Mutational analysis of a nanobody designed against WhiB

The target is the transcriptional regulator WhiB, with the sequence: MENWRDHAMCRDEDPDLFFPIGNTGPALVQTEQAKAICHRCPVQTRCLEWAMDTGQAIGVWGGTSEAERRSLQRRRARAGRTPG

The starting nanobody, numbered sequentially along its chain, is: QVQLVESGGALVQPGGSLRLSCAASGFTISIAPMRWYRQAPGKEREWVAAISSRDGSTTYEDSVKGRFTISRDDARNTVYLQMNSLKPEDTAVYYCAAFGLAAHFSFLDGGNAAHWGQGTQVTVSS

In silico complex, binder last:
């Protein structure tokens, strides 16, 4: 019912900030800047869960980089694999 | 509904020029990062050019700098890629992309932050 996206702090930010290009020093600084905004976001946890559930491969979501989410997905898959 | 449609891809000789278009609907291009990517056969999709949503500044991958120009026409809701001095290594399917924050775009079931067009084929061959 309630759209958690309406509460996201990134609404007022430059959208480009959350989609760094490349892996150079400036892109790493940009990633940390985006994470800082996410860490203040009241819906950070919902945002991260959505990104994990939908498999977002690109961008900073819920305070996480692309690599961090890949690691979290692996842990989530192990925890969720329960025989019958 | 967000939709991107590329056009303008063609077969051209080395040294030639093409202008690609990306017509957007379902959102106003001035609010979203807009980029061009390309994918040559057997290779990963690679970034080519970007235009900032906020101030319109442009950036380019090194191999196309000075030859390609990204631009946008807000009145027509369209992004362009002017490609000059084309080389055989520019042969690829070219994709337009728009990127959405969770706060800005409603994502469909299955949820993609990136919206891609179908691509347009550019072939540079003598």
């Amino acid at each position: 019912m309630e759209n958690w996206r309406d509460h996201a702090m990134c609404r007022d930010e430059d959208p480009d900030l959350f989609f760094p290009i490349g892996n150079t020093g400036p892109a790493l600084v940009q990633t940390e800047q985006a994470k800082a905004i996410c860490h203040r976001c009241p819906v950070q946890t919902r945002c991260l869960e959505w990104a994990m559930d939908t498999g977002q491969a690109i961008g900073v979501w819920g305070g996480t980089s692309e690599a961090e989410r890949r690691s979290l997905q692996r842990r989530r898959a192990r925890a969720g694999r329960t025989p019958g | 509904q967000v939709q991107l449609v590329e056009s303008g891809g063609a077969l051209v000789q080395p040294g030639g020029s093409l202008r690609l278009s990306c017509a957007a609907s379902g959102f106003t291009i001035s609010i979203a990062p807009m980029r061009w990517y390309r994918q040559a056969p057997g290779k990963e999709r690679e970034w080519v050019a970007a235009i900032s949503s906020r101030d319109g500044s442009t950036t380019y991958e090194d191999s196309v700098k000075g030859r390609f120009t990204i631009s946008r026409d807000d009145a027509r809701n369209t992004v362009y890629l002017q490609m000059n001095s084309l080389k055989p290594e520019d042969t690829a399917v070219y994709y337009c992309a728009a990127f959405g924050l969770a706060a800005h775009f409603s994502f469909l079931d299955g949820g993609n932050a990136a919206h891609w067009g179908q691509g347009t084929q550019v072939t540079v061959s003598s």

Every structure and every change in binding described here is predicted, and none has been measured.

1. P33E places a glutamate in CDR1, where the proline rests against target P15 and D16. The variant ranks far worse than its parent, the starting design, and is discarded. No reliable bound structure emerges, but a negative charge beside target D16 would plausibly be repelled, and the proline may also help shape the loop.

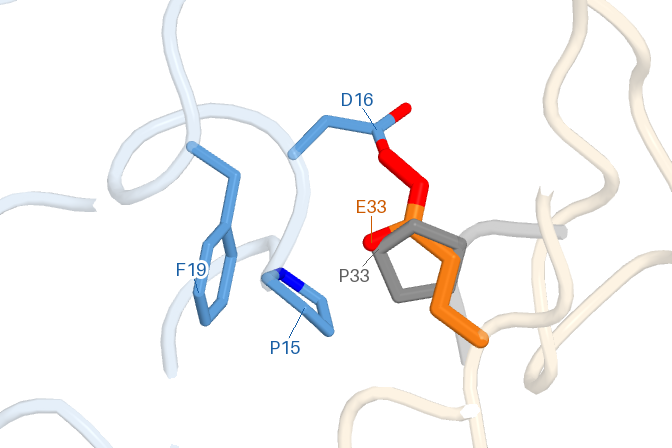
P33E near target P15, D16 and F19, with the old side chain in gray, the new one in orange and target residues in blue. Dashes in these pictures mark polar contacts in a single prediction; the text follows the consensus of the predictions, so the two can differ.

2. S53M+G110I changes a CDR2 serine that hydrogen-bonds to target D16 through both backbone and side chain, and a CDR3 glycine with no lasting target contact. The ranking is about the same, and the parent stays. M53 keeps the backbone bond and trades the other for contact with target P15, changes that may offset each other. I110 only grazes target R5.

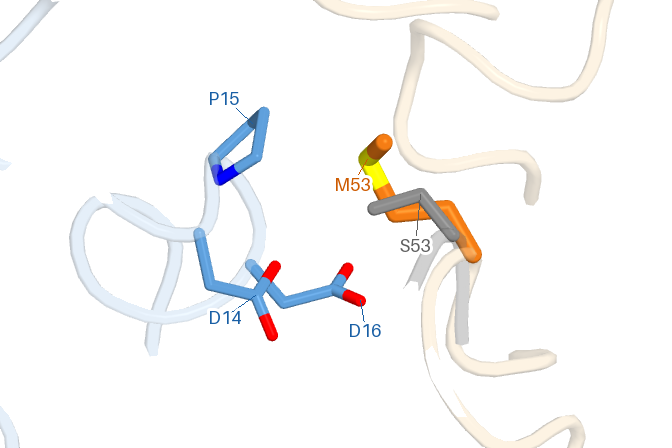
S53M with target D14, P15 and D16.

3. S52I+F99Q alters a CDR2 serine that brushes target D16 and a CDR3 phenylalanine lying against target F19 and I58. By the model, this variant is far less likely to bind, and it is dropped. It cannot be placed on the target with confidence. Exchanging an aromatic ring for a polar amide on a hydrophobic patch is a plausible cause, but neither mutation is tested alone.

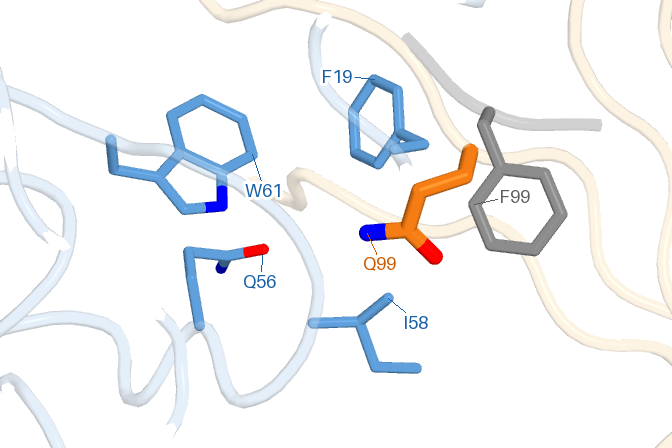
F99Q with target F19, Q56, I58 and W61.

4. S53M by itself replaces the serine hydrogen-bonded to target D16. It ranks level with the parent and is not adopted. The methionine meets target P15, while the bonds to D16 disappear, again suggesting an even exchange of polar for nonpolar contact.

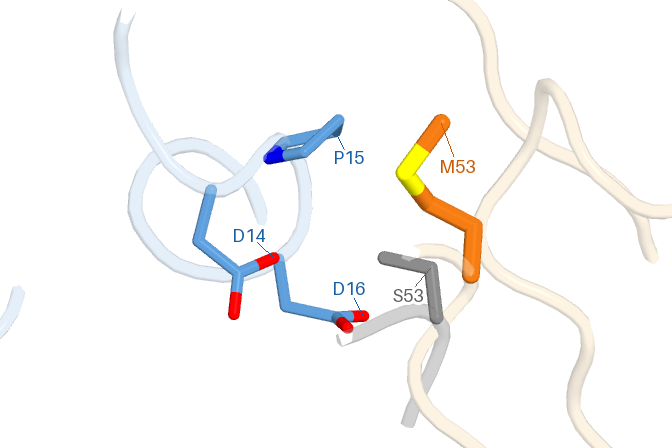
The single mutation S53M beside target D14, P15 and D16.

5. S53T adds a methyl group to the same CDR2 partner of target D16. The variant ranks better and becomes the parent. T53 reaches target P15 while keeping the backbone and side-chain bonds to D16, so threonine probably succeeds by combining both kinds of contact. The gain comes despite the loss of a backbone hydrogen bond from binder A103 to target R11.

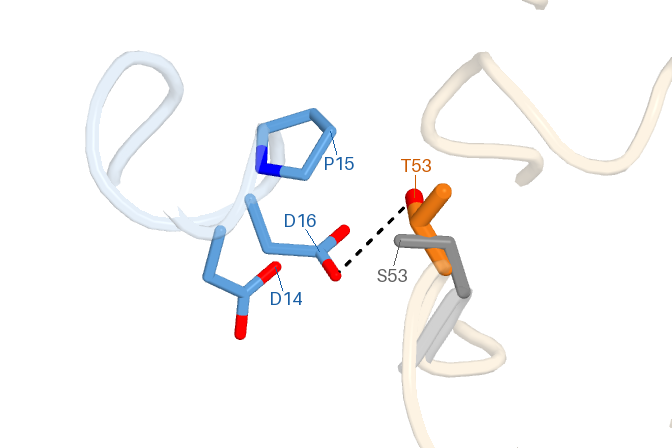
S53T with target D14, P15 and D16.

6. A102V enlarges a CDR3 alanine that sits against target W4 and W61 and bonds through its backbone to target R5. Predicted binding is essentially unchanged, so the alanine stays. V102 touches all three residues but loses the hydrogen bond, while binder A103 regains its bond to target R11. The extra bulk seems tolerated without net benefit.

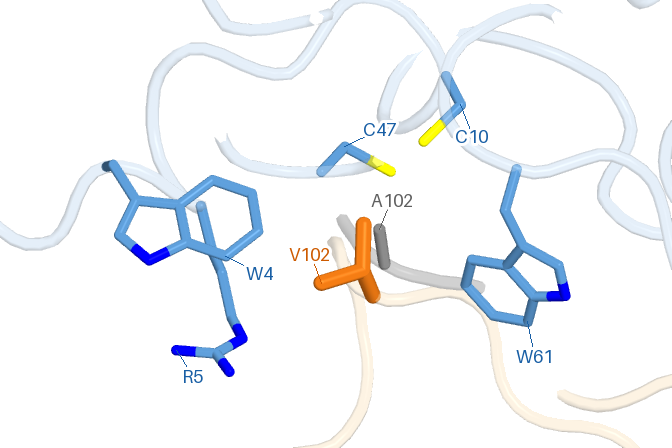
A102V among target W4, R5, C10, C47 and W61.

7. R35L replaces a CDR1 arginine that hydrogen-bonds to the backbone of target F19 and lies along F19 and I21. The variant ranks far worse and is rejected. The model finds no dependable binding arrangement. Leucine is shorter and has no side-chain donor, so loss of the arginine's reach and hydrogen bond is a likely cause.

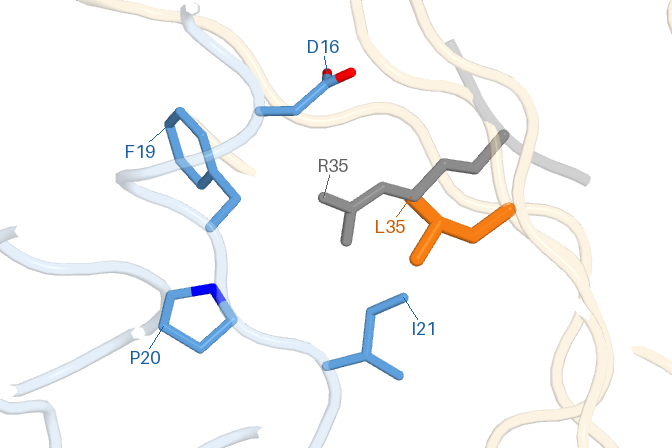
R35L with target D16, F19, P20 and I21.

8. R35I puts a β-branched side chain in place of that arginine, against target F19 and I21. By the model, it is less likely to bind, and R35 is retained. I35 still touches target I21 but loses both the packing and the bond at F19. Binder F105 and L108 gain contact with target R5, which apparently does not compensate.

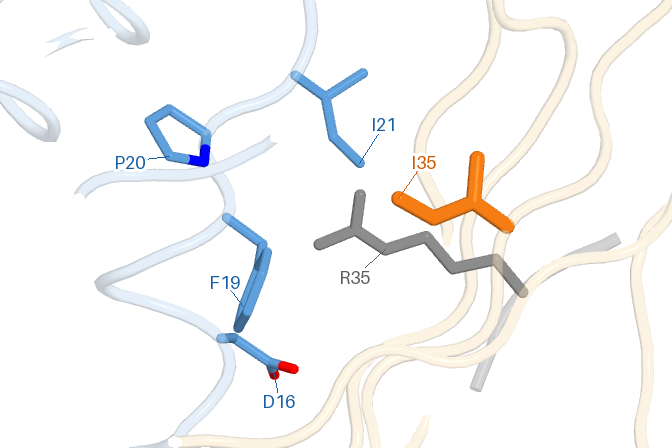
R35I with target D16, F19, P20 and I21.

9. T53P exchanges the CDR2 threonine that touches target P15 and bonds to D16. The two designs rank about equally, and threonine is kept. P53 preserves the P15 contact without the hydrogen bonds, while binder R35 forms a salt bridge with target D16. That bridge may make up for them, in which case D16 need not be engaged from position 53.

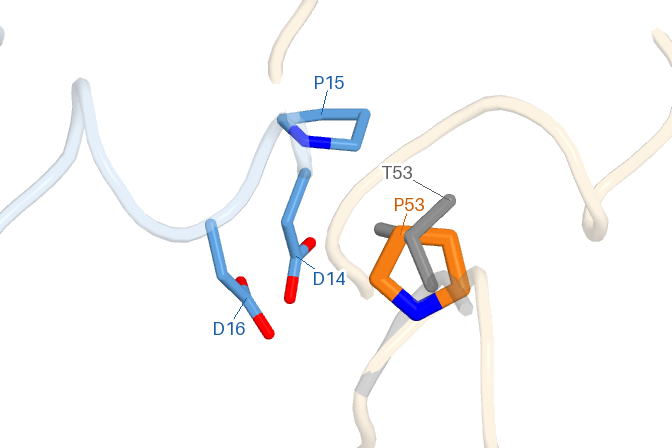
T53P with target D14, P15 and D16.

10. L101I moves the branch point of a CDR3 side chain nestled against target C10, P15, F18 and F19. The model makes this variant more likely to bind, and it becomes the parent. I101 touches the same residues, so the contacts do not explain the gain. Isoleucine may fit this hydrophobic surface more closely or restrain the loop.

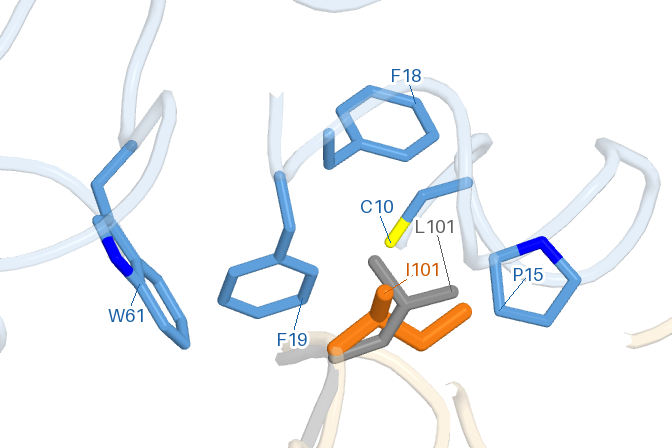
L101I among target C10, P15, F18, F19 and W61.

11. G100L adds a side chain to a CDR3 glycine that lies at the very edge of contact with target F19 and W61. The variant ranks worse and is set aside. L100 makes only the same marginal contacts, so the cost may lie within the loop, which could need glycine's small size or backbone freedom.

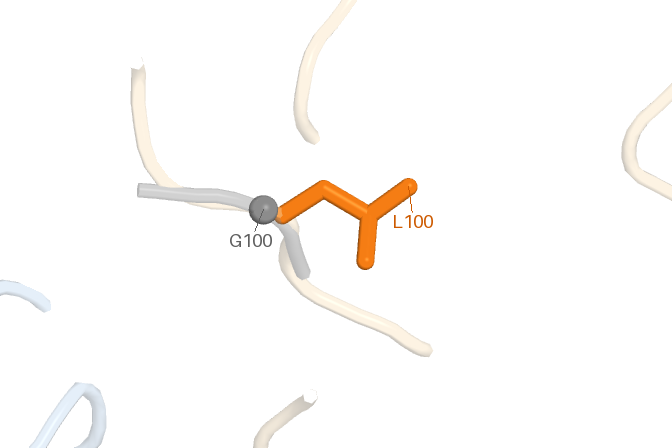
G100L, with no target residue near enough to be drawn.

12. R35F+N112V changes the CDR1 arginine engaging target F19 and I21, along with a CDR3 asparagine that skims target Q56. It ranks far worse, leaving the parent in place. No trustworthy complex is predicted. Phenylalanine cannot supply the arginine's hydrogen bond, which fits the other losses at position 35, although N112V may contribute.

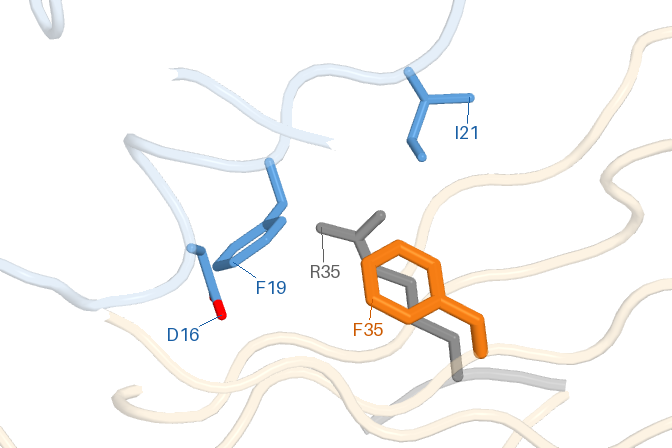
R35F with target D16, F19 and I21.

13. F105G+A114S removes a CDR3 ring that leans on target R5 and adds a hydroxyl to a CDR3 alanine with no persistent target contact. The variant ranks better, and both mutations are carried forward. G105 scarcely reaches R5, and S114 lightly touches target Q56 and I58. These faint contacts do not account for the gain, and neither mutation can be credited separately.

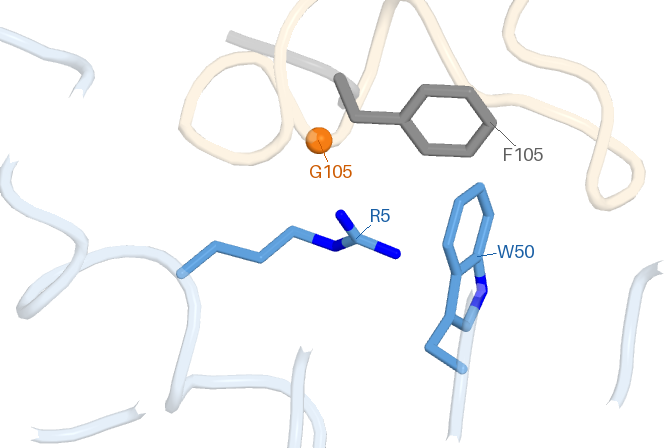
F105G with target R5 and W50.

14. P33L+I101L replaces the CDR1 proline on target P15 and D16 and reverts the CDR3 isoleucine on target C10, P15, F18 and F19. By the model, the pair is far less likely to bind, and it is discarded. L33 adds target F19 to the proline's contacts, while L101 holds only P15 and F18. The reversion undoes an earlier gain, and the larger L33 may also crowd position 101 away from F19, though their shares cannot be separated.

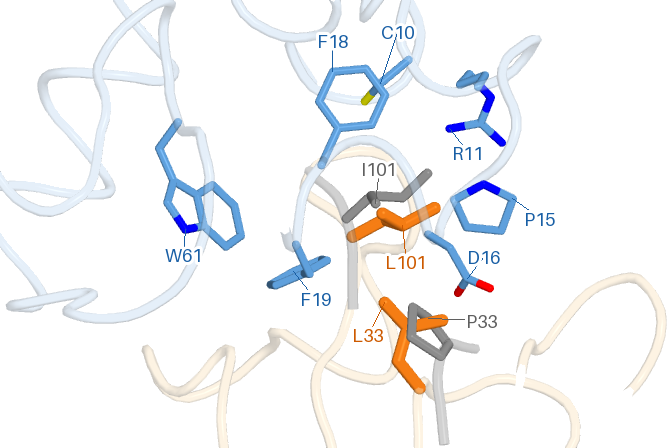
P33L+I101L with target C10, R11, P15, D16, F18, F19 and W61.

15. A103W introduces an indole at a CDR3 alanine that touches target C10 and R11 and, in this parent, bonds to R11 through its backbone. The variant ranks worse and is not kept. W103 retains the packing but loses the bond, and binder A102 parts from target W61. The large ring probably displaces this closely fitted stretch of loop.

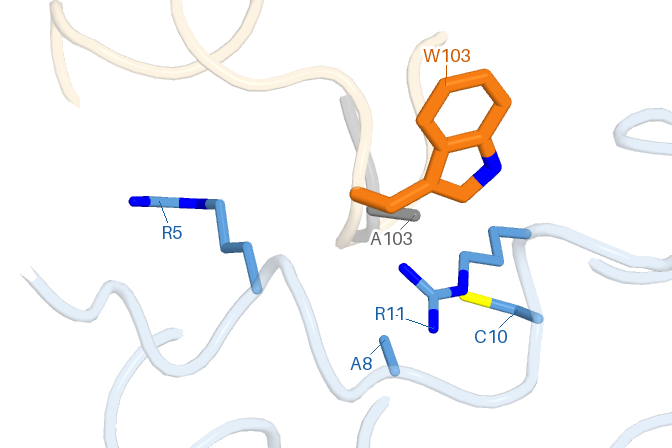
A103W with target R5, A8, C10 and R11.

16. I101A shortens the CDR3 side chain spanning target C10, P15, F18 and F19. The model rates it less likely to bind, so isoleucine remains. A101 reaches only P15, suggesting that a methyl group covers too little of this hydrophobic patch.

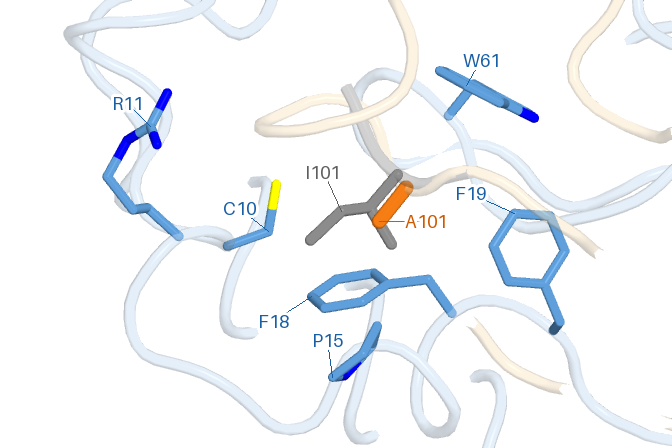
I101A among target C10, R11, P15, F18, F19 and W61.

17. S52T adds a methyl group to a CDR2 serine in glancing contact with target D14 and D16. It ranks worse, and the parent stands. T52 now presses on D16, while binder P33 gains contact with target F19 and binder A113 with target W50. These additions do not explain the decline, though extra nonpolar bulk beside the aspartate may be unfavorable, as it could also be for S52I.

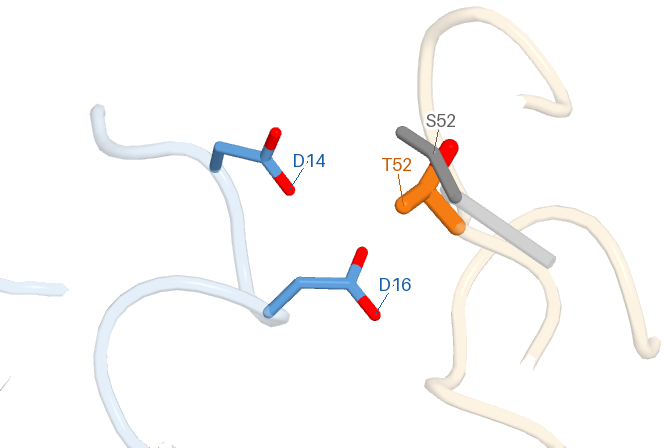
S52T with target D14 and D16.

The best design is variant 13, which carries S53T+L101I+F105G+A114S. It ranks far better than the starting nanobody, and its interface is predicted with moderate confidence.

Its sequence is: QVQLVESGGALVQPGGSLRLSCAASGFTISIAPMRWYRQAPGKEREWVAAISTRDGSTTYEDSVKGRFTISRDDARNTVYLQMNSLKPEDTAVYYCAAFGIAAHGSFLDGGNASHWGQGTQVTVSS

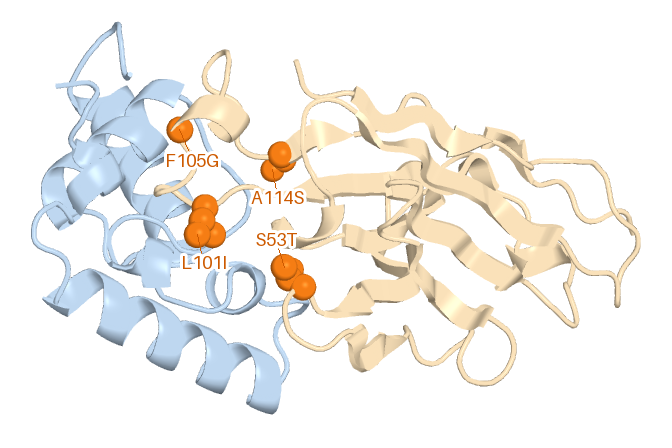
The final complex, with the target in pale blue, the binder in pale orange and side chains that differ from the start as orange spheres.

The predictions favor a binder whose CDR3 covers the hydrophobic surface of WhiB. Binder F99 lies on target F19 and I58, and position 101 covers target C10, P15, F18 and F19, where isoleucine does better than leucine or alanine. Small residues at binder positions 102 and 103 allow backbone hydrogen bonds to target R5 and R11, although valine is tolerated at 102. Outside CDR3, the model prefers proline at 33, arginine at 35 to reach the backbone of target F19, and threonine or proline at 53 against target P15.

Other contacts complete the interface but are never varied, so their preferences are unknown. Binder W47 meets target I21, binder R54 meets target D14, and binder L108 lies on target R5, W50 and W61. The backbones of binder G111 and A113 bond to target Q56.

The predictions argue against hydrophobic replacements for binder R35, an acidic residue at 33, shortening 101 to alanine, and added bulk at 52, 100 or 103. They favor side chains that fit while preserving the polar contacts around them, since touching more of the target does not by itself improve a design.